# Reading an antibody interface, one mutation at a time

Target, the small subunit of molybdopterin converting factor from Acinetobacter: MSEIRFEFYGRLASLADRPSIDLATTFPIRLQDALTHLAEQLPQIHDNLERCACAVGDQLVHRDLMIHEQMTIALLPPVTGG

Starting binder, an antibody Fv with a heavy chain (HC) and a light chain (LC): VH: EVKLEESGGGLVQPGGSMKLSCVASGIDLSKEGVSWVRQSPEKGLEWVAEINDKVEEYATHYAASVKGRFTISRDDSKSSVYLQMNNLRPEDTGIYYCTTLHYPFIYFKYWGQGTSLTVSS VL: DIVLTQSPASLAVSLGQRATISCRASESASYKRFKFMNWFQQRPGQPPKLLIYAVSNLYSGVPARFSGSGSGTDFSLNIHPMEEDDTAMYFCQQMTFEGVTFGGGTKLEIK

This is the structural model for those sequences.
Amino acid sequence: MSEIRFEFYGRLASLADRPSIDLATTFPIRLQDALTHLAEQLPQIHDNLERCACAVGDQLVHRDLMIHEQMTIALLPPVTGG
Amino acid sequence: EVKLEESGGGLVQPGGSMKLSCVASGIDLSKEGVSWVRQSPEKGLEWVAEINDKVEEYATHYAASVKGRFTISRDDSKSSVYLQMNNLRPEDTGIYYCTTLHYPFIYFKYWGQGTSLTVSS
Amino acid sequence: DIVLTQSPASLAVSLGQRATISCRASESASYKRFKFMNWFQQRPGQPPKLLIYAVSNLYSGVPARFSGSGSGTDFSLNIHPMEEDDTAMYFCQQMTFEGVTFGGGTKLEIK
Repeated sequence: MSEIRFEFYGRLASLADRPSIDLATTFPIRLQDALTHLAEQLPQIHDNLERCACAVGDQLVHRDLMIHEQMTIALLPPVTGG
Repeated sequence: EVKLEESGGGLVQPGGSMKLSCVASGIDLSKEGVSWVRQSPEKGLEWVAEINDKVEEYATHYAASVKGRFTISRDDSKSSVYLQMNNLRPEDTGIYYCTTLHYPFIYFKYWGQGTSLTVSS
Repeated sequence: DIVLTQSPASLAVSLGQRATISCRASESASYKRFKFMNWFQQRPGQPPKLLIYAVSNLYSGVPARFSGSGSGTDFSLNIHPMEEDDTAMYFCQQMTFEGVTFGGGTKLEIK
């Protein structure tokens, strides 16, 4: 009910050992604060979470985004080429 | 003020070697990825190589046209990145820029002035 | 490999008018559904300078007359109103897991 879904892209999925996670929270919440809570649950990816971009649908969003209801946030790590 | 300064370019014969340097000031380069991008009239802007920081495990990547011939490296204690270029070809001729990858997606945020490389007999 | 095709190759625009530069990607980008299209300005004798990142975000210090838009495989840079200082080369650039590519450039000048 009161949750945010985070989808892990690229190497974040393997580092997190999962494709996604649901974060239980109360609304409204700032995206940055939600990411802080996520990092507490998954400390092994803390530094990687600080380096990723965030998107809703196909649009990048700033971490100052206020989240008022359940939504899905894509977490996009830096592109490592090759 | 952020400043990137390339050096080490010049004239070299085909098959030769050259090492480019990039020194940064006004920025903590150890928290940036760094790329070399070259520019020529015939090919325009062409990404050459990248080296990432510690969080990204210092991963390196190369354009297919230079893989096996070029090696990118960094020395964060000297705020420097290097491009060792071996077995140079005329098509490697151009202006070589170092530029930063400001994580996560402000890529090529800062550029140096470039250093010129000419590979010619 | 994603090829970026810019059009037109050269454009002359009257002072105060709108300049529109197009960039088409040869395929939908990696990072799954996301495209990280950037735009650069290069004045003669100078390195490229970042204008727009992530399709539509104006880089700090860039005048508001510059804007970026697009989705899928089609992206554009708009300059309105055109000013004399805007005479330069303009490049699009994409980044994906398959690497980094630049468009071929568009020369923009005052008509």

Every structure and every verdict below is computed, by comparing modelled interfaces before and after a mutation; nothing is measured, and whether any of these designs really binds is unknown. Residues are counted sequentially along each chain, not by an antibody numbering scheme. Binder residues carry HC or LC; the others belong to the target.

The site is a mixed surface. Its greasy part includes A53, A55, A74 and L76 on strands, with L60, P78 and V79 on loops. Around it lie charged residues, notably R11, D47, R51 and D58, and the chain ends in a flexible-looking glycine pair, G81 and G82. In the starting model, HC CDR-H2 brings acids to the arginines: D53 pairs with R51, and E57 with R11. CDR-H3 lies over R51, A53 and L76, while LC F34 and F36 cover the greasy patch and LC R33 pairs with E7.

Each step tries a mutation on the best design so far, the baseline. Try to answer each question before reading on.

## 1. HC E57->D / LC T96->S

Q: Does the HC E57->D / LC T96->S variant hold on to the target more tightly?

A: Seemingly not; its predicted grip stays similar, and the baseline is unchanged. In CDR-H2, D57 keeps the salt bridge that E57 makes with R11. In CDR-L3, both T96 and S96 only graze the target near V79. The likely reason is that both swaps preserve chemistry: acid for acid, small hydroxyl for small hydroxyl.

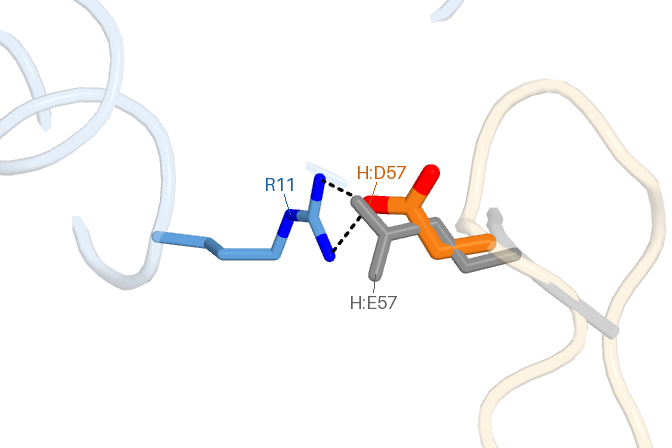
HC E57->D beside target R11, with the old side chain in gray, the new one in orange and the target in blue. Only one of the repeated predictions is pictured each time, with dashes for its possible hydrogen bonds; the discussion ignores those that don't recur across predictions.

## 2. HC F105->I

Q: Does HC F105->I reduce binding to the target?

A: No, predicted binding holds at about the same level, so the baseline stays. F105, in CDR-H3, lies against A53 and L76. I105 keeps A53 but gives up L76, and neighbouring HC P104 loses its contact with R51. Isoleucine is smaller but still greasy, which may be enough for this spot.

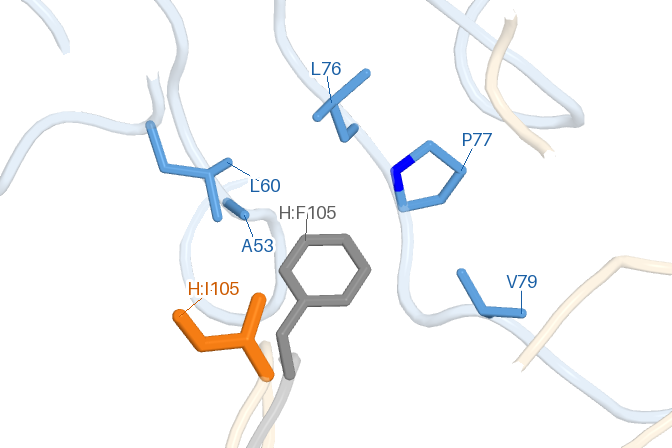
HC F105->I near target residues A53, L60, L76, P77 and V79.

## 3. LC M95->R

Q: Would the binder bind better or worse after LC M95->R?

A: Neither; it is expected to be similar, and the baseline stays. M95, in CDR-L3, rests on V79. R95 still rests there and adds a hydrogen bond to the V79 backbone. Arginine's long chain can offer both kinds of contact, though the extra bond brings no predicted gain.

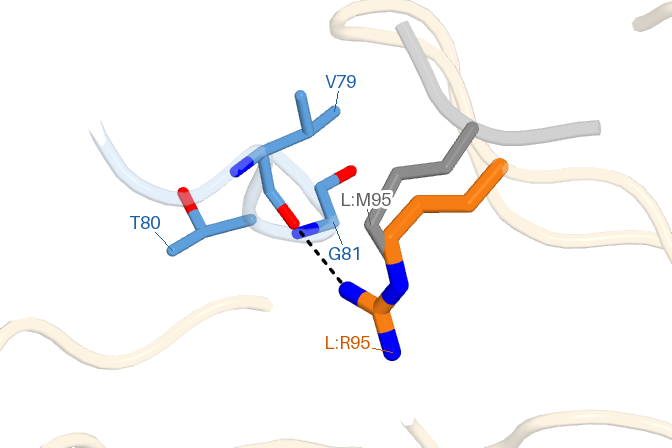
LC M95->R near target residues V79, T80 and G81.

## 4. HC E56->I / LC T96->Q

Q: I would be grateful to learn whether the HC E56->I / LC T96->Q variant is expected to keep, gain or lose binding to the target.

A: It is likely to lose binding, by the prediction, and the baseline stays. In CDR-H2, E56 touches P78; I56 touches P78 and R51. LC Q96 still only grazes V79 and T80. Elsewhere, HC P104 lets go of R51, LC F34 of D58 and LC F36 of L60. Removing an acid from a neighbourhood with two arginines may hurt, but the two mutations cannot be separated.

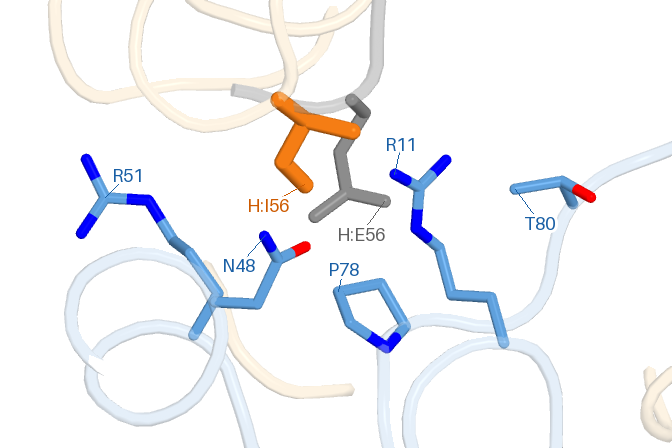
HC E56->I near target residues R11, N48, R51, P78 and T80.

## 5. LC F34->D / LC F36->V

Q: Does the LC F34->D / LC F36->V variant hold on to the target more tightly?

A: Seemingly not; its predicted grip loosens by a large margin, and the baseline stays. Both positions are in CDR-L1. F34 covers A55, D58, A74 and L76, and F36 covers L60. Neither replacement is placed with confidence in the new model. An aspartate is a poor match for a greasy patch, and valine is much smaller than phenylalanine; which matters more is unresolved.

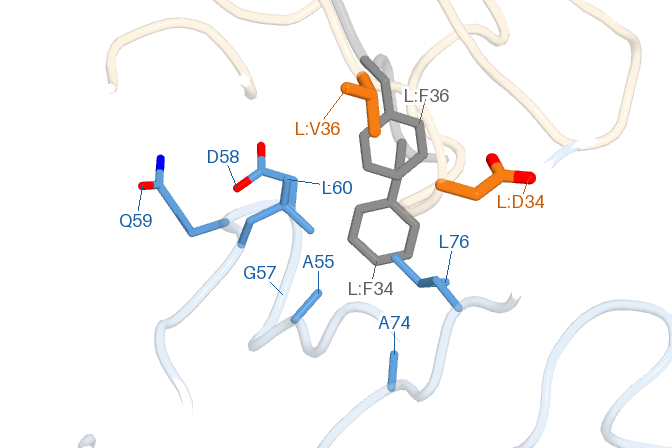
LC F34->D and LC F36->V near target residues A55, G57, D58, Q59, L60, A74 and L76.

## 6. HC E57->W

Q: Does HC E57->W reduce binding to the target?

A: Yes, it is predicted to reduce it, and the baseline stays. E57 forms a salt bridge with R11. W57 has no charge to offer in return, and the model cannot settle where it sits. Step 1, where an acid remained here, held level, so the negative charge is the plausible loss.

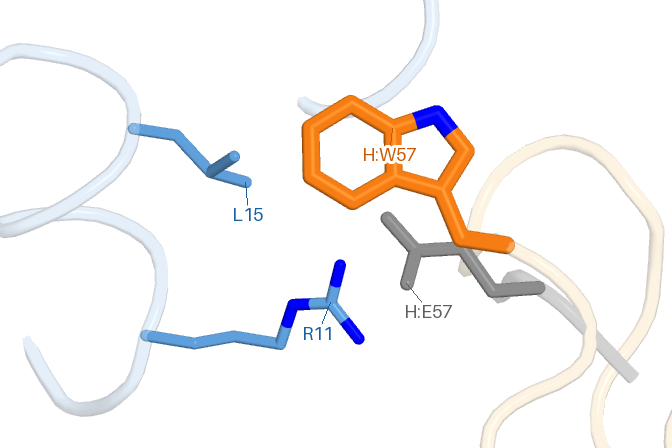
HC E57->W near target residues R11 and L15.

## 7. HC Y107->E / LC Y31->S

Q: Would the binder bind better or worse after HC Y107->E / LC Y31->S?

A: Worse, apparently, in the computed ranking, and the baseline stays. Y107, in CDR-H3, hydrogen bonds to the V79 backbone, and LC Y31, in CDR-L1, rests on L76. Neither replacement keeps a lasting contact, and HC P104 also drops R51. Two aromatic side chains are gone at once, so the blame stays shared.

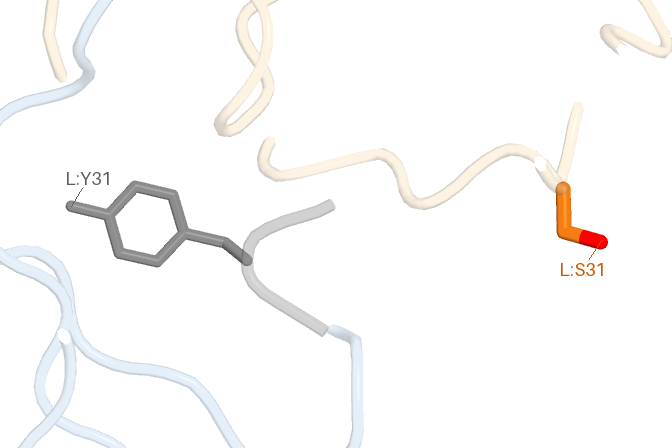
LC Y31->S, with the old binder laid onto the new pose; no target residue is close enough to be drawn.

## 8. HC V55->E / HC P104->F

Q: I would be grateful to learn whether the HC V55->E / HC P104->F variant is expected to keep, gain or lose binding to the target.

A: It is likely to lose binding, as modelled, and the baseline stays. V55, in CDR-H2, sits against D47 and R51; P104, in CDR-H3, sits against R51, C52 and A53. Both new side chains are left without a dependable position. Glutamate may be repelled by D47, but the pair gives no way to weigh that against the bulky phenylalanine.

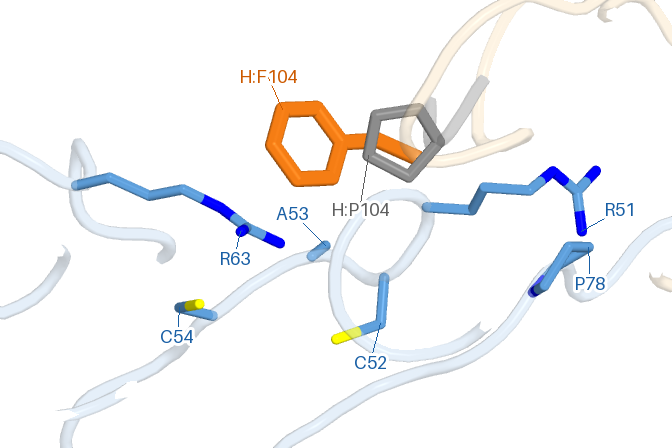
HC P104->F near target residues R51, C52, A53, C54, R63 and P78.

## 9. HC Y103->W / HC Y107->W

Q: Does the HC Y103->W / HC Y107->W variant hold on to the target more tightly?

A: Seemingly not; its predicted grip loosens, and the baseline stays. This one is instructive, because W103 touches far more than Y103 did: it spreads from R51 to V79 and hydrogen bonds to the backbone of R51 and L76. Meanwhile W107 loses the bond to the V79 backbone, and HC F105 leaves A53. The contacts do not fully explain the result; a longer contact list is no guarantee.

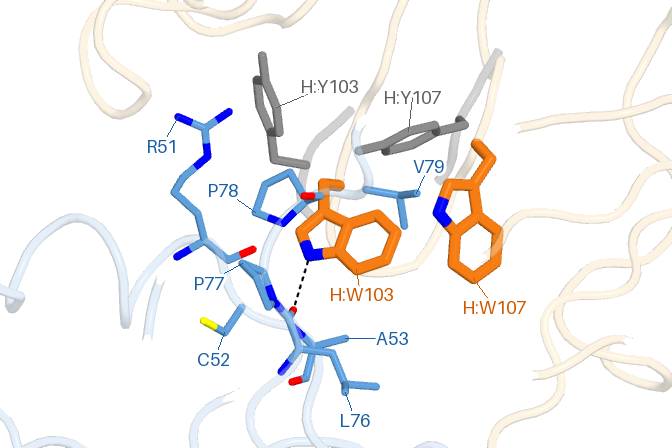
HC Y103->W and HC Y107->W near target residues R51, C52, A53, L76, P77, P78 and V79.

## 10. HC G33->L / HC P104->Q

Q: Does HC G33->L / HC P104->Q reduce binding to the target?

A: No, it is predicted to increase it, by a large margin, and this variant becomes the new baseline. The whole pose shifts. In CDR-H1, G33 had no lasting contact, while L33 brushes R51, P78, V79 and T80. Q104 swaps P104's firm contacts for light ones with A53, L60, H62 and R63. CDR-H2 gains hydrogen bonds: E50 to T80, N52 to the P78 backbone and E56 to N48. The new polar contacts may outweigh the lost packing, but neither mutation can claim the credit.

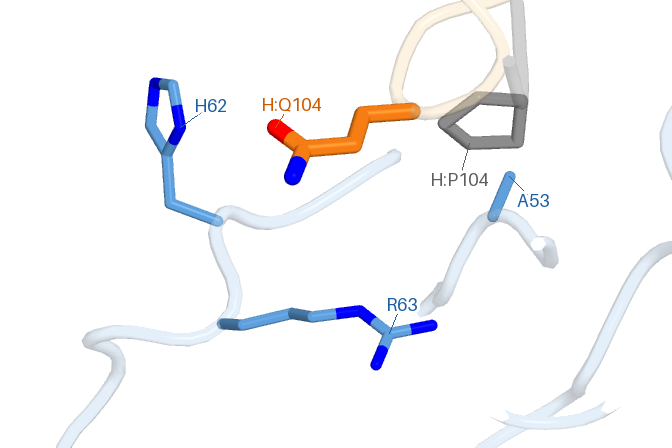
HC P104->Q near target residues A53, H62 and R63, with the old binder laid onto the new pose.

## 11. HC I106->S / LC K32->Y

Q: Would the binder bind better or worse after HC I106->S / LC K32->Y?

A: Better, by the prediction, and this variant is the new baseline. I106, in CDR-H3, rests on A53 and L60; S106 turns to V79 and hydrogen bonds to its backbone. LC K32, in CDR-L1, touches nothing steadily, whereas Y32 rests on Y9 and L76 and hydrogen bonds to the G10 backbone. The pose shifts again, and HC E50 now also reaches the tail at G81 and G82. Tyrosine's mix of ring and hydroxyl suits a mixed surface, though the two mutations arrive together.

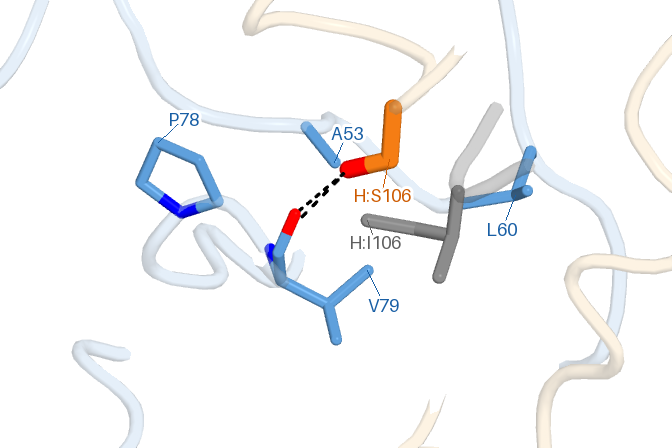
HC I106->S near target residues A53, L60, P78 and V79.

## 12. LC N57->F

Q: I would be grateful to learn whether the LC N57->F variant is expected to keep, gain or lose binding to the target.

A: It is likely to gain binding, as modelled, and it becomes the new baseline. N57, in CDR-L2, just grazes H62. F57 settles against both L60 and H62, although HC F105 gives up L60. This mutation stands alone, so the gain is its own, plausibly because an aromatic ring suits a leucine and a histidine better than a small amide does.

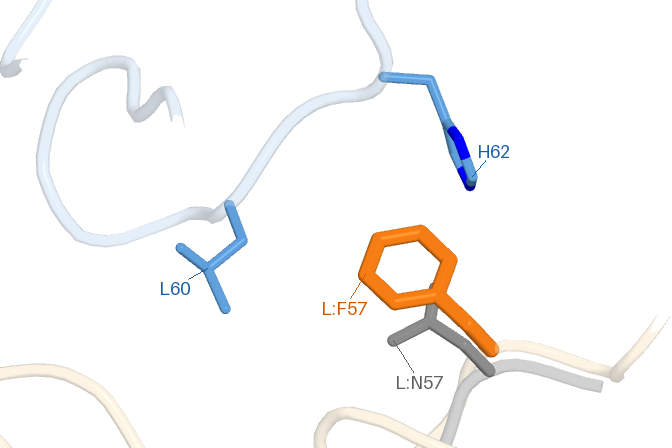
LC N57->F near target residues L60 and H62.

## 13. HC L33->Y / HC S106->Y

Q: Does the HC L33->Y / HC S106->Y variant hold on to the target more tightly?

A: Seemingly not; its predicted grip loosens by a large margin, and the baseline stays. Y33 moves from T80 to P78. Y106 touches A53, P78 and V79 and hydrogen bonds to the backbone of L76 and P77. Yet HC E50 loses its contacts with T80, G81 and G82. The added bulk may displace that acid, but the pair leaves the cause open.

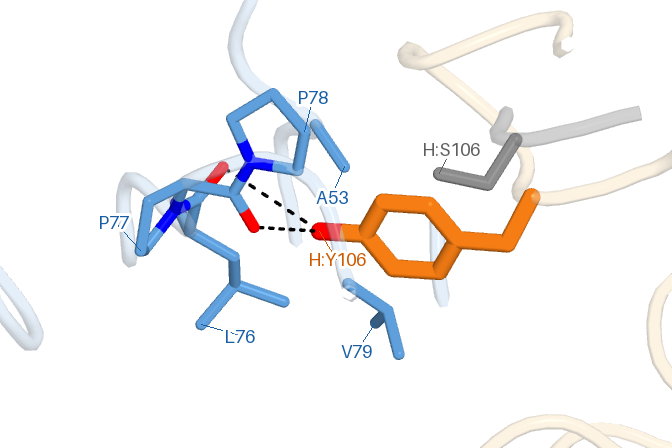
HC S106->Y near target residues A53, L76, P77, P78 and V79.

## 14. LC M95->H

Q: Does LC M95->H reduce binding to the target?

A: Yes, it is predicted to reduce it, and the baseline stays. M95 now rests on V79 and T80. H95 keeps V79 and gains a hydrogen bond to its backbone, but gives up T80, while HC E50 loses its hydrogen bonds to T80 and the G82 backbone. As with arginine in step 3, the added polar bond earns no predicted gain; here it probably fails to repay what is lost.

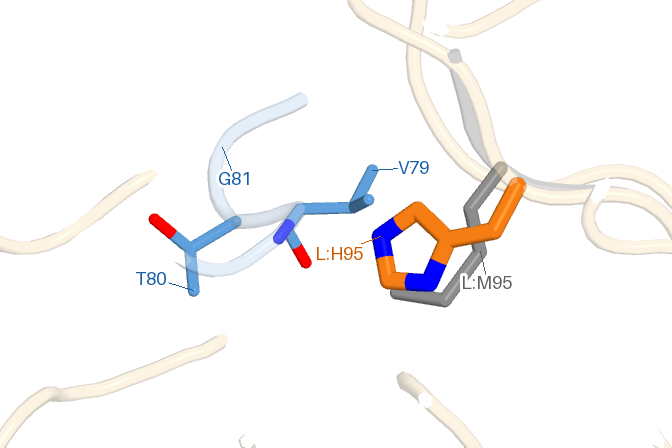
LC M95->H near target residues V79, T80 and G81.

## 15. HC V55->L / LC T96->S

Q: Would the binder bind better or worse after HC V55->L / LC T96->S?

A: Better, by the prediction, and this variant is the new baseline. L55 keeps V55's contacts with D47 and R51 and adds N48. The backbone of HC K31 also gains a hydrogen bond to R51. LC S96 grazes V79 and T80 just as T96 did. The slightly larger greasy side chain is the likelier contributor, but the pair does not prove it.

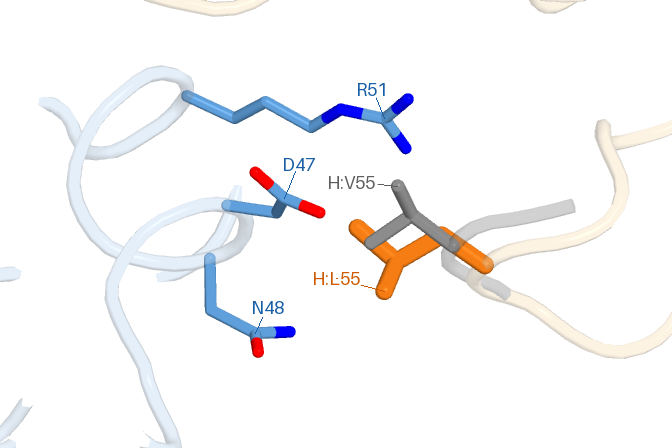
HC V55->L near target residues D47, N48 and R51.

## 16. HC E56->R / HC Y103->V

Q: I would be grateful to learn whether the HC E56->R / HC Y103->V variant is expected to keep, gain or lose binding to the target.

A: It is likely to lose binding, as modelled, and the baseline stays. In the current pose E56 forms a salt bridge with R11; R56 sets like charge against like. V103 still touches R51 and P78, as Y103 did, but the HC K31 backbone bond to R51 disappears. Charge repulsion is a plausible cause, with the smaller V103 not ruled out.

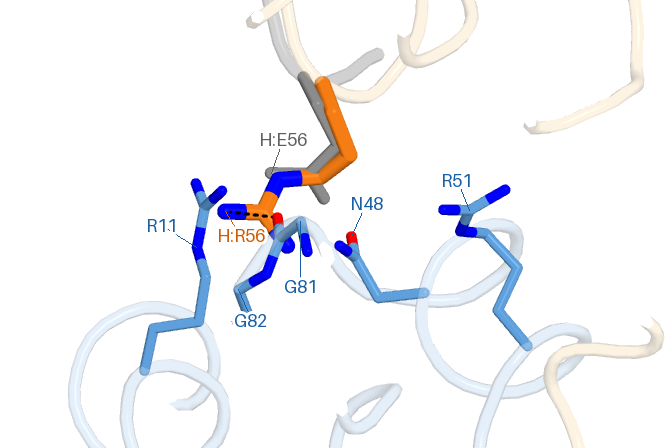
HC E56->R near target residues R11, N48, R51, G81 and G82.

## What this target wants

The best design overall is the baseline from step 15, predicted to bind far better than the start. It carries HC G33->L, V55->L, P104->Q and I106->S, with LC K32->Y, N57->F and T96->S.

Final binder: VH: EVKLEESGGGLVQPGGSMKLSCVASGIDLSKELVSWVRQSPEKGLEWVAEINDKLEEYATHYAASVKGRFTISRDDSKSSVYLQMNNLRPEDTGIYYCTTLHYQFSYFKYWGQGTSLTVSS VL: DIVLTQSPASLAVSLGQRATISCRASESASYYRFKFMNWFQQRPGQPPKLLIYAVSFLYSGVPARFSGSGSGTDFSLNIHPMEEDDTAMYFCQQMSFEGVTFGGGTKLEIK

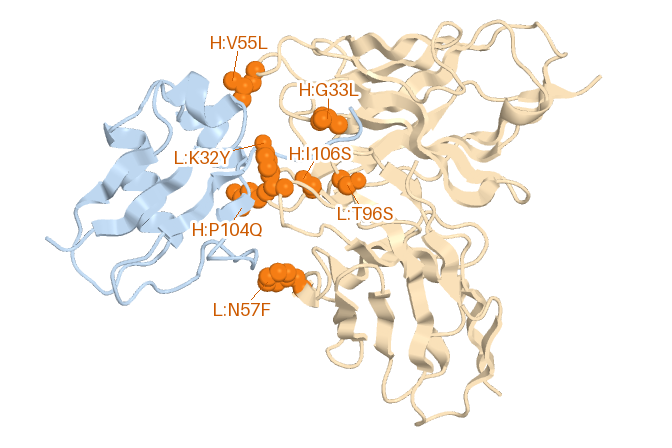
The whole final complex, target in pale blue and binder in pale orange, with the side chains that differ from the start as orange spheres.

The predictions favor acids in CDR-H2 facing the target's arginines. In the final model, HC D53 pairs with R51 and HC E56 with R11, the partner that E57 held in the starting pose. Putting a greasy or basic residue at 56 goes with predicted losses, each time alongside another mutation. HC E50 deserves protection too: it reaches T80, G81 and G82, and both later variants that weaken those contacts rank lower.

HC 55 favors a modest greasy side chain, with leucine in the best design and glutamate in a losing pair. In CDR-H3, small or polar residues at 104 and 106 accompany the gains, while phenylalanine at 104 and tyrosine at 106 appear in losing pairs.

On the light chain, aromatic residues carry much of the interface: Y31, Y32, F34 and F36 in CDR-L1, and F57 in CDR-L2, whose benefit is the most clearly isolated. A charge at F34 is best avoided. M95 is best left greasy, since arginine brought no gain and histidine a loss. Position 96 barely meets the target, so it probably matters little.

Above all, judge a mutation by what its neighbours keep as well as by what it touches: steps 9 and 13 add contacts and are still predicted to bind worse.